Researcher: The target is a STAS domain-containing protein from Maribacter.

Target sequence: MKINIIVLLIKNKPNKIMATEIKEINGMFQIVGSITSANCHAIKSHLESTLVTGKDLLLSIEKVISIDASGAFILEALYKKAGLENLVISIFGLENDDIQEVMSTTKTRYILSNDRV

Starting minibinder: LADLLYAIRDDFAMRARRAIKEGKLDEIIGIHRDYERDMKKALRDNGVSQAMIDEVHRQFDSNERELSKVLDELEPGEELRLRVILVIDPNN

All structures and binding outcomes here are computed predictions, not measurements.

What does Tyr6→Asn do in the binder's first helix?

Modeller: It is predicted to diminish binding sharply. Tyr6 hydrogen-bonds to the backbone of target Asp115 and rests against target Arg116. Asparagine keeps no stable contact, probably because it is too short.

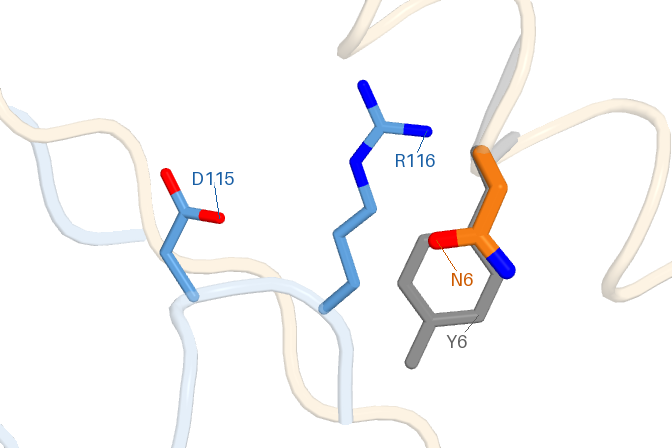
Tyr6→Asn near target Asp115 and Arg116, with the old side chain gray, the new one orange and target residues blue. These views use one predicted model apiece and draw its polar contacts as dashes; the text counts only contacts that most of the models share.

Researcher: And Arg81→Ser, on the binder's strand?

Modeller: This mutant underperforms badly in silico. Serine preserves backbone pairing with target Ile10, but loses arginine's packing there, its salt bridge to target Glu62 and its hydrogen bonds to the backbone of target Glu62 and Glu95. That acidic patch seems to suit a long, positive side chain.

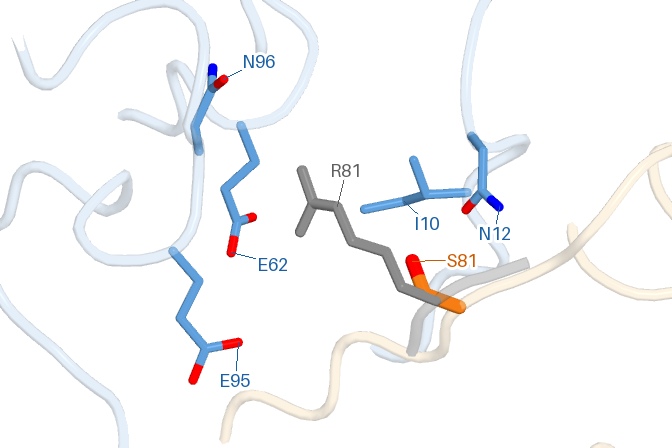
Arg81→Ser with target Ile10, Glu62 and Glu95.

Researcher: What about Tyr6→Phe/Arg81→Asn?

Modeller: The predicted effect is strongly negative. Phe6 still lies against target Arg116 but lacks the hydroxyl to bond with target Asp115. Asn81 finds a hydrogen bond to target Asn12 while losing both glutamates. Either mutation could be responsible.

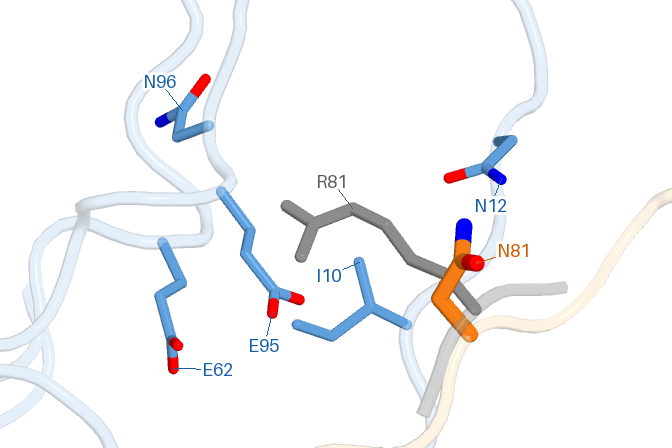
Arg81→Asn with target Ile10, Asn12, Glu62 and Glu95.

Researcher: How does Leu67→Ser/Val70→Phe fare, in the third helix?

Modeller: It outperforms the start in silico and becomes the incumbent, so both mutations carry forward. Ser67 only grazes target Val7 and Leu9, where leucine packed, but Phe70 extends valine's contact with target Leu9 to Ile10 and Lys11. The broad ring may cover this strand better, perhaps using room that serine frees, though neither mutation appears alone.

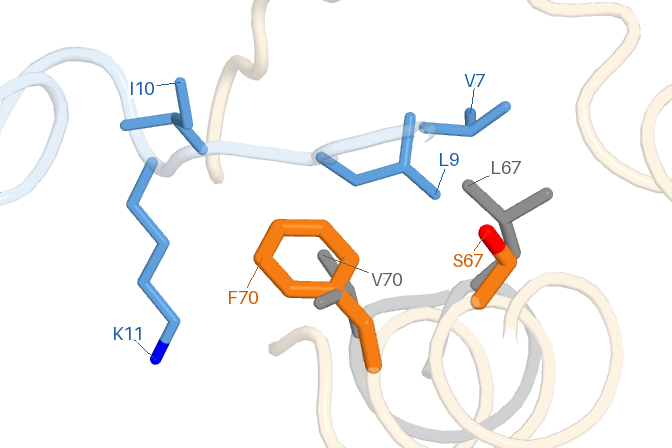
Leu67→Ser/Val70→Phe with target Val7, Leu9, Ile10 and Lys11.

Researcher: What of Tyr35→Phe/Ile85→Val, in the second helix and the strand?

Modeller: The pair is predicted to diminish binding. Phe35 touches target Ile5 as tyrosine did. The shorter Val85 keeps target Ile6 and Phe92 but loses Met28, possibly underfilling that hydrophobic patch. Salt bridges from binder Arg9 and Arg17 also disappear, so the cause is uncertain.

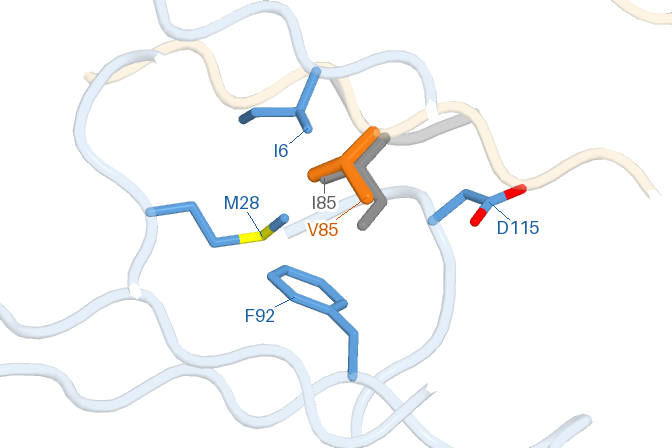
Ile85→Val with target Ile6, Met28 and Phe92.

Researcher: And Arg81→Gln/Arg83→Lys, both on the strand?

Modeller: That mutant falls far below the incumbent in silico. Gln81 retains only backbone pairing with target Ile10. Lys83 forms a salt bridge with target Glu95, replacing arginine's bridges to target Glu62 and Asp115. Neither position now neutralizes Glu62, a plausible cost.

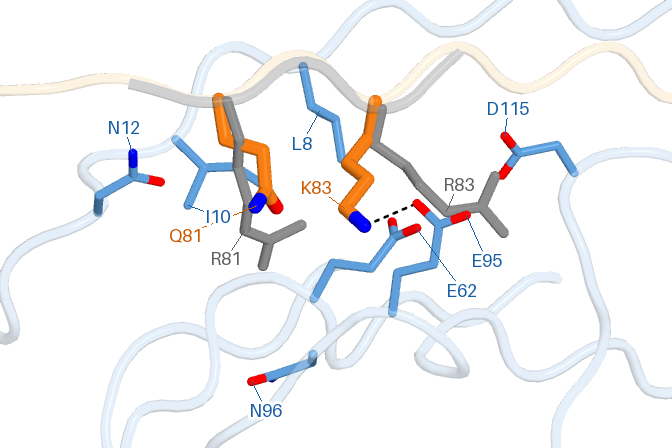
Arg81→Gln/Arg83→Lys with target Ile10, Glu62, Glu95 and Asp115.

Researcher: What does Asn63→Glu do in the third helix?

Modeller: Its predicted effect is negative. Asn63 hydrogen-bonds to target Asn26 and the backbone of target Ile5 and Val7. Glutamate loses the Ile5 bond and the packing against Val7. An amide both donates and accepts hydrogen bonds, which probably suits exposed backbone better than a carboxylate that only accepts.

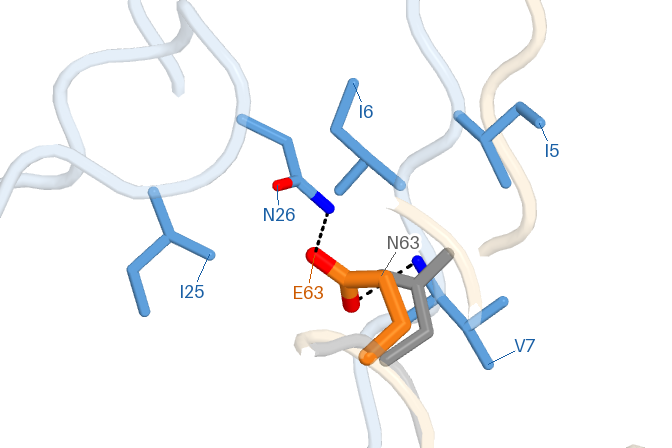
Asn63→Glu with target Ile5, Val7 and Asn26.

Researcher: And Met52→Phe/Leu80→Gln, in the third helix and the strand?

Modeller: Together they are predicted to diminish binding greatly. Met52 sits against target Ile3 and Leu80 against target Leu9, but the mutant has no reliable placement. A rigid ring might crowd the first site, or a polar amide might disfavor the second.

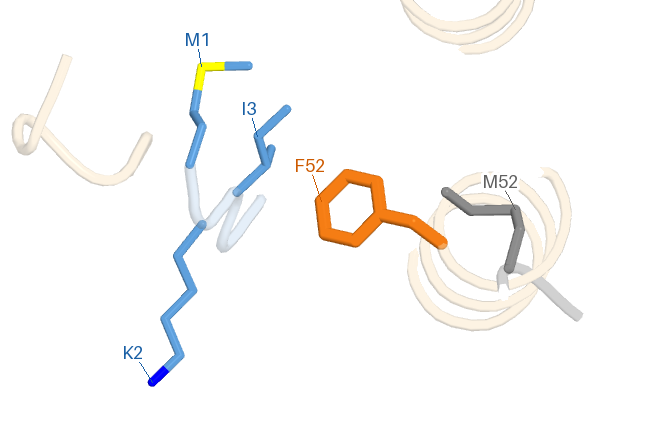
Met52→Phe with target Met1, Lys2 and Ile3.

Researcher: How about Phe70→Ile/Arg81→Phe?

Modeller: It underperforms by a wide margin in silico. Ile70 keeps target Leu9 and Lys11 but loses Ile10. Phe81 leans on target Asn12 and gives up the bonds to target Glu62 and Glu95. The mutations aren't separable, but bulk apparently cannot replace arginine's polar contacts.

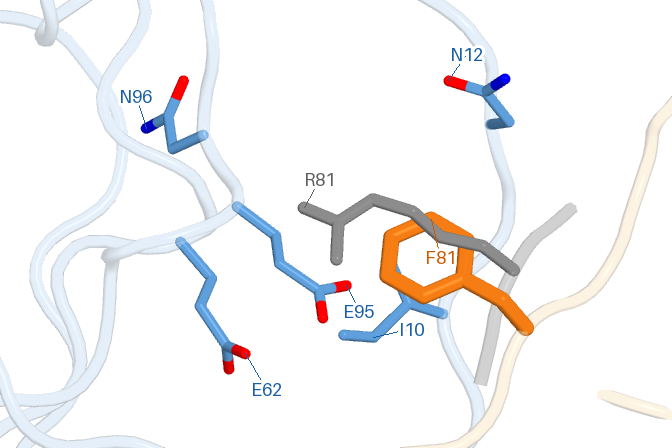
Arg81→Phe with target Ile10, Asn12, Glu62 and Glu95.

Researcher: What happens with Arg9→Val/Ile85→Val, in the first helix and the strand?

Modeller: The predicted effect is large and negative. Val9 touches target Val117 but forfeits arginine's salt bridge and hydrogen bond to target Asp115. Val85 again loses target Met28, while gaining Arg116. Losing the charge pair may add to the cost of looser packing.

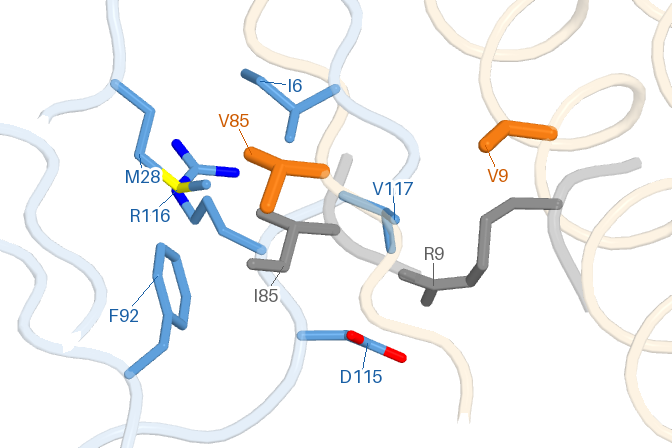
Arg9→Val/Ile85→Val with target Met28, Asp115, Arg116 and Val117.

Researcher: And Leu74→Asp, in the loop after the third helix?

Modeller: It is predicted to diminish binding substantially. Leu74 rests against target Lys11, whereas aspartate makes no lasting contact despite its complementary charge. Nonpolar packing on the lysine's long stem may be what counts here.

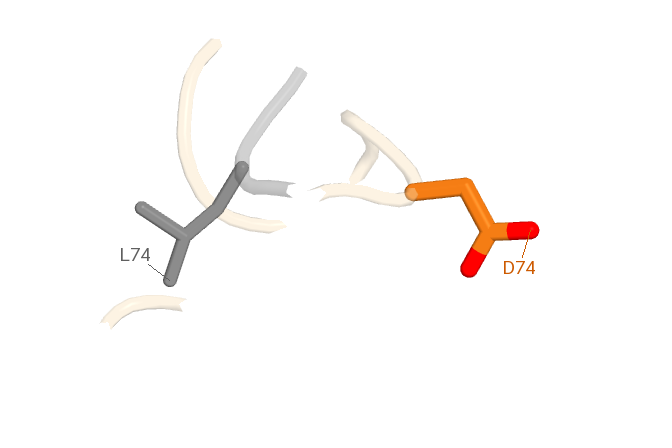
Leu74→Asp, with the old binder laid onto the new pose and no target residue close enough to draw.

Researcher: What about Arg83→Tyr?

Modeller: This mutant underperforms severely in silico. Arg83 forms salt bridges with target Glu62 and Asp115, and with tyrosine no dependable complex emerges. Presumably a neutral, rigid ring fits poorly among those acids.

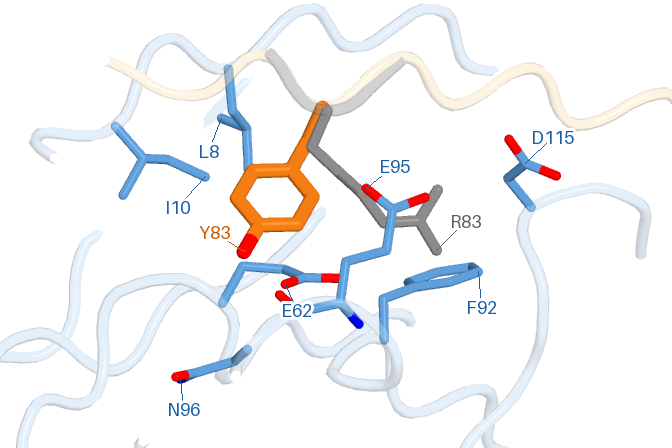
Arg83→Tyr laid onto the earlier design's pose, with target Glu62, Glu95 and Asp115.

Researcher: And Arg83→Glu?

Modeller: The predicted effect is strongly negative. Glu83 keeps backbone pairing with target Leu8 and adds a hydrogen bond to target Ser60, but the salt bridges vanish. Its negative charge beside target Glu62 is likely repulsive.

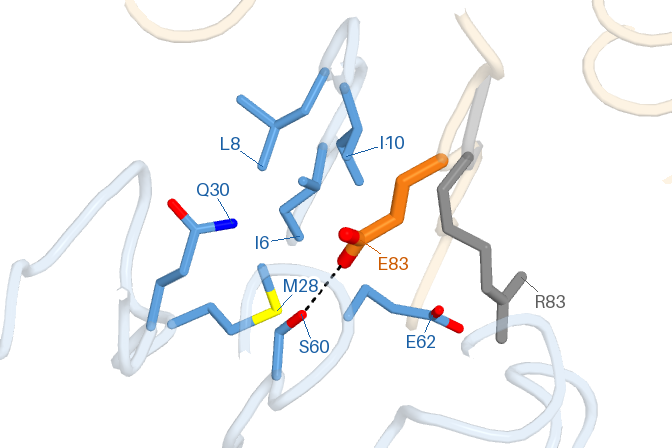
Arg83→Glu with target Leu8, Ser60 and Glu62.

Researcher: How does Leu1→Ile/Asp89→Phe do, at the N-terminus and on the strand?

Modeller: It underperforms in silico. Ile1 loses leucine's faint contact with target Met1, while Phe89 keeps backbone pairing with target Lys2 and adds packing there. Those local changes explain little, though binder Asn92 also unpairs from target Met1, and binder Arg9 and Arg17 lose their salt bridges.

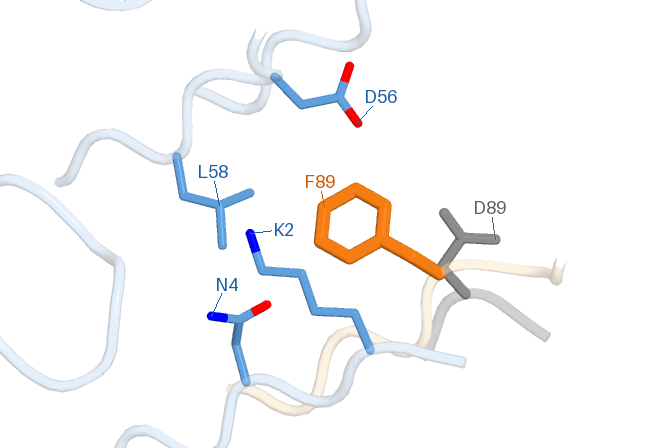
Asp89→Phe with target Lys2, Asn4, Asp56 and Leu58.

Researcher: What about Arg9→Ala/Arg83→Glu?

Modeller: A steep drop in binding is predicted, with no trustworthy binding arrangement. Both arginines pair with target Asp115 in the incumbent, and neither replacement can. Glu83 is already damaging alone, so alanine's share is unclear.

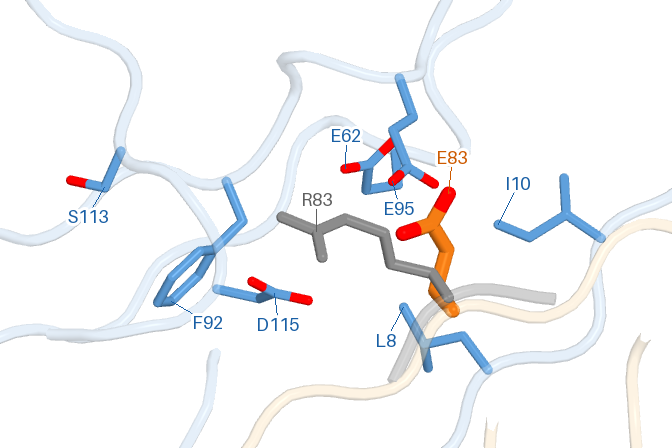
Arg83→Glu laid onto the earlier design's pose, with target Glu62, Glu95 and Asp115.

Researcher: And Glu78→Asp/Val87→Thr, in the loop and the strand?

Modeller: The mutant underperforms heavily in silico. Asp78 preserves the salt bridge to target Lys11. Thr87 keeps target Leu58, loses Val117 and adds a hydrogen bond to target Asn4. Binder Arg9 and Arg17 lose their salt bridges, but the local changes don't explain so large a drop.

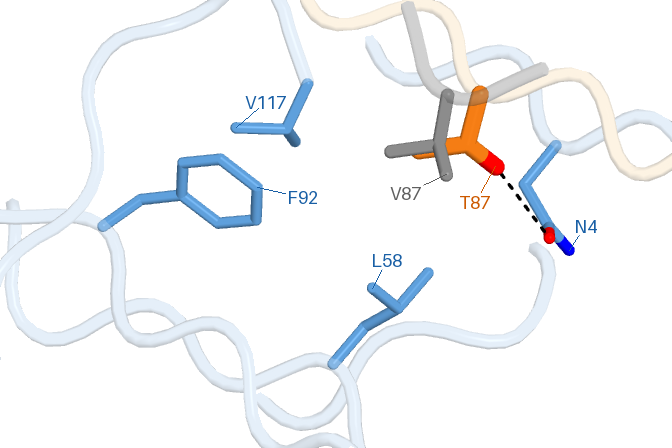
Val87→Thr with target Asn4, Leu58, Phe92 and Val117.

Researcher: What of Glu66→Ile/Ile88→Tyr, in the third helix and the strand?

Modeller: They are predicted to diminish binding markedly. Glu66 lies against target Ile25 and Ile88 against target Ile3, but the mutant's position on the target is unresolved. Tyrosine may be too bulky there, although either mutation could be responsible.

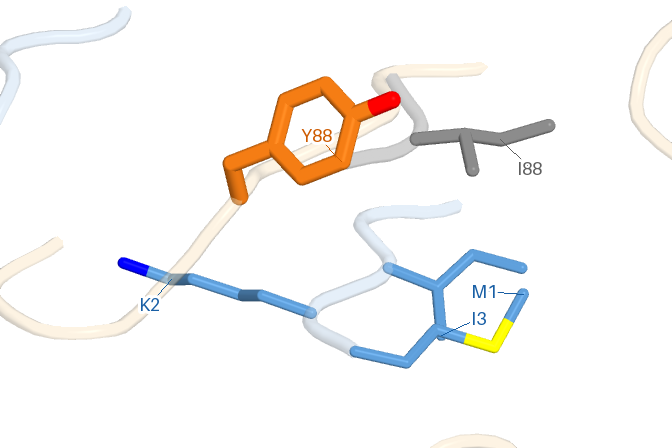
Ile88→Tyr laid onto the earlier design's pose, with target Met1, Lys2 and Ile3.

Researcher: And Asp10→Asn, in the first helix?

Modeller: It is predicted to boost binding and becomes the incumbent. Asp10 has a salt bridge to target Arg116, while asparagine makes no persistent contact. However, Arg116 now pairs with binder Asp3 and no longer sits close to the like-charged binder Arg9, and binder Leu86 gains a backbone hydrogen bond to target Asp115. Removing a competing acid may let the target's tail settle more favorably.

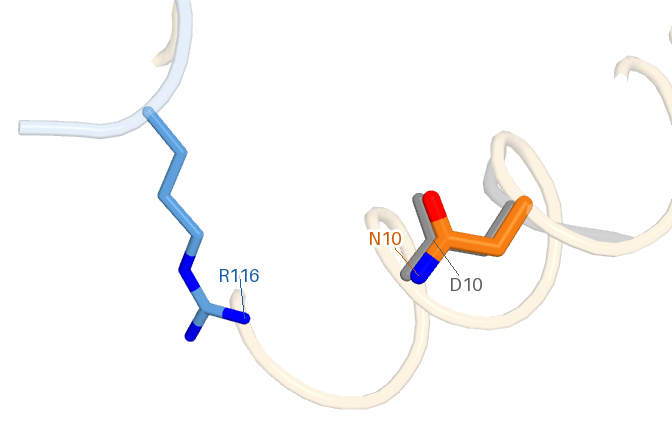
Asp10→Asn with target Arg116.

Researcher: Which design is best overall?

Modeller: The one carrying Asp10→Asn/Leu67→Ser/Val70→Phe, which outperforms the start in silico and has a confidently predicted interface.

Its sequence: LADLLYAIRNDFAMRARRAIKEGKLDEIIGIHRDYERDMKKALRDNGVSQAMIDEVHRQFDSNERESSKFLDELEPGEELRLRVILVIDPNN

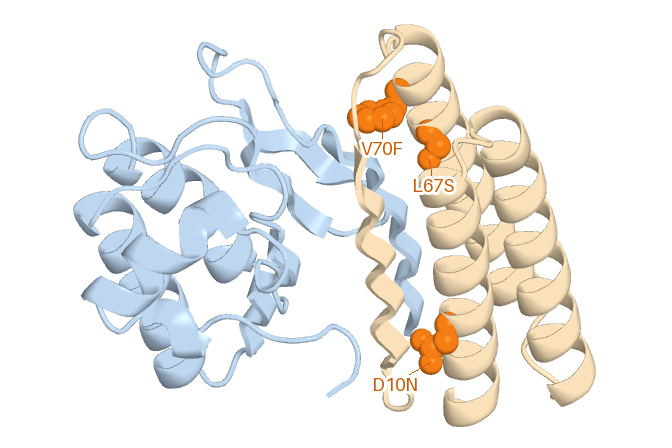
The whole final complex, with the target pale blue, the binder pale orange and side chains that differ from the start as orange spheres.

Researcher: So what does this target want from a binder?

Modeller: The predictions favor a strand that pairs along the target's N-terminal segment, from Met1 to Asn12, with nonpolar side chains covering target Ile3, Ile5, Val7 and Leu9. On the binder, they favor Phe70 together with Ser67, leucine at 74 against target Lys11, and an amide at 63 for the target's backbone. Less certainly, they favor isoleucine at 85 to reach target Met28.

The target's acidic patch of Glu62, Glu95 and Asp115 appears to want arginines at binder positions 81 and 83, and probably 9. Near target Arg116, the predictions favor Tyr6 and a neutral Asn10, leaving the salt bridge to binder Asp3.

They argue against removing or reversing those positive charges, shortening position 6, placing acids at 63 or 74 and, tentatively, adding rings near target Ile3. An extra hydrogen bond or salt bridge does not by itself improve predicted binding.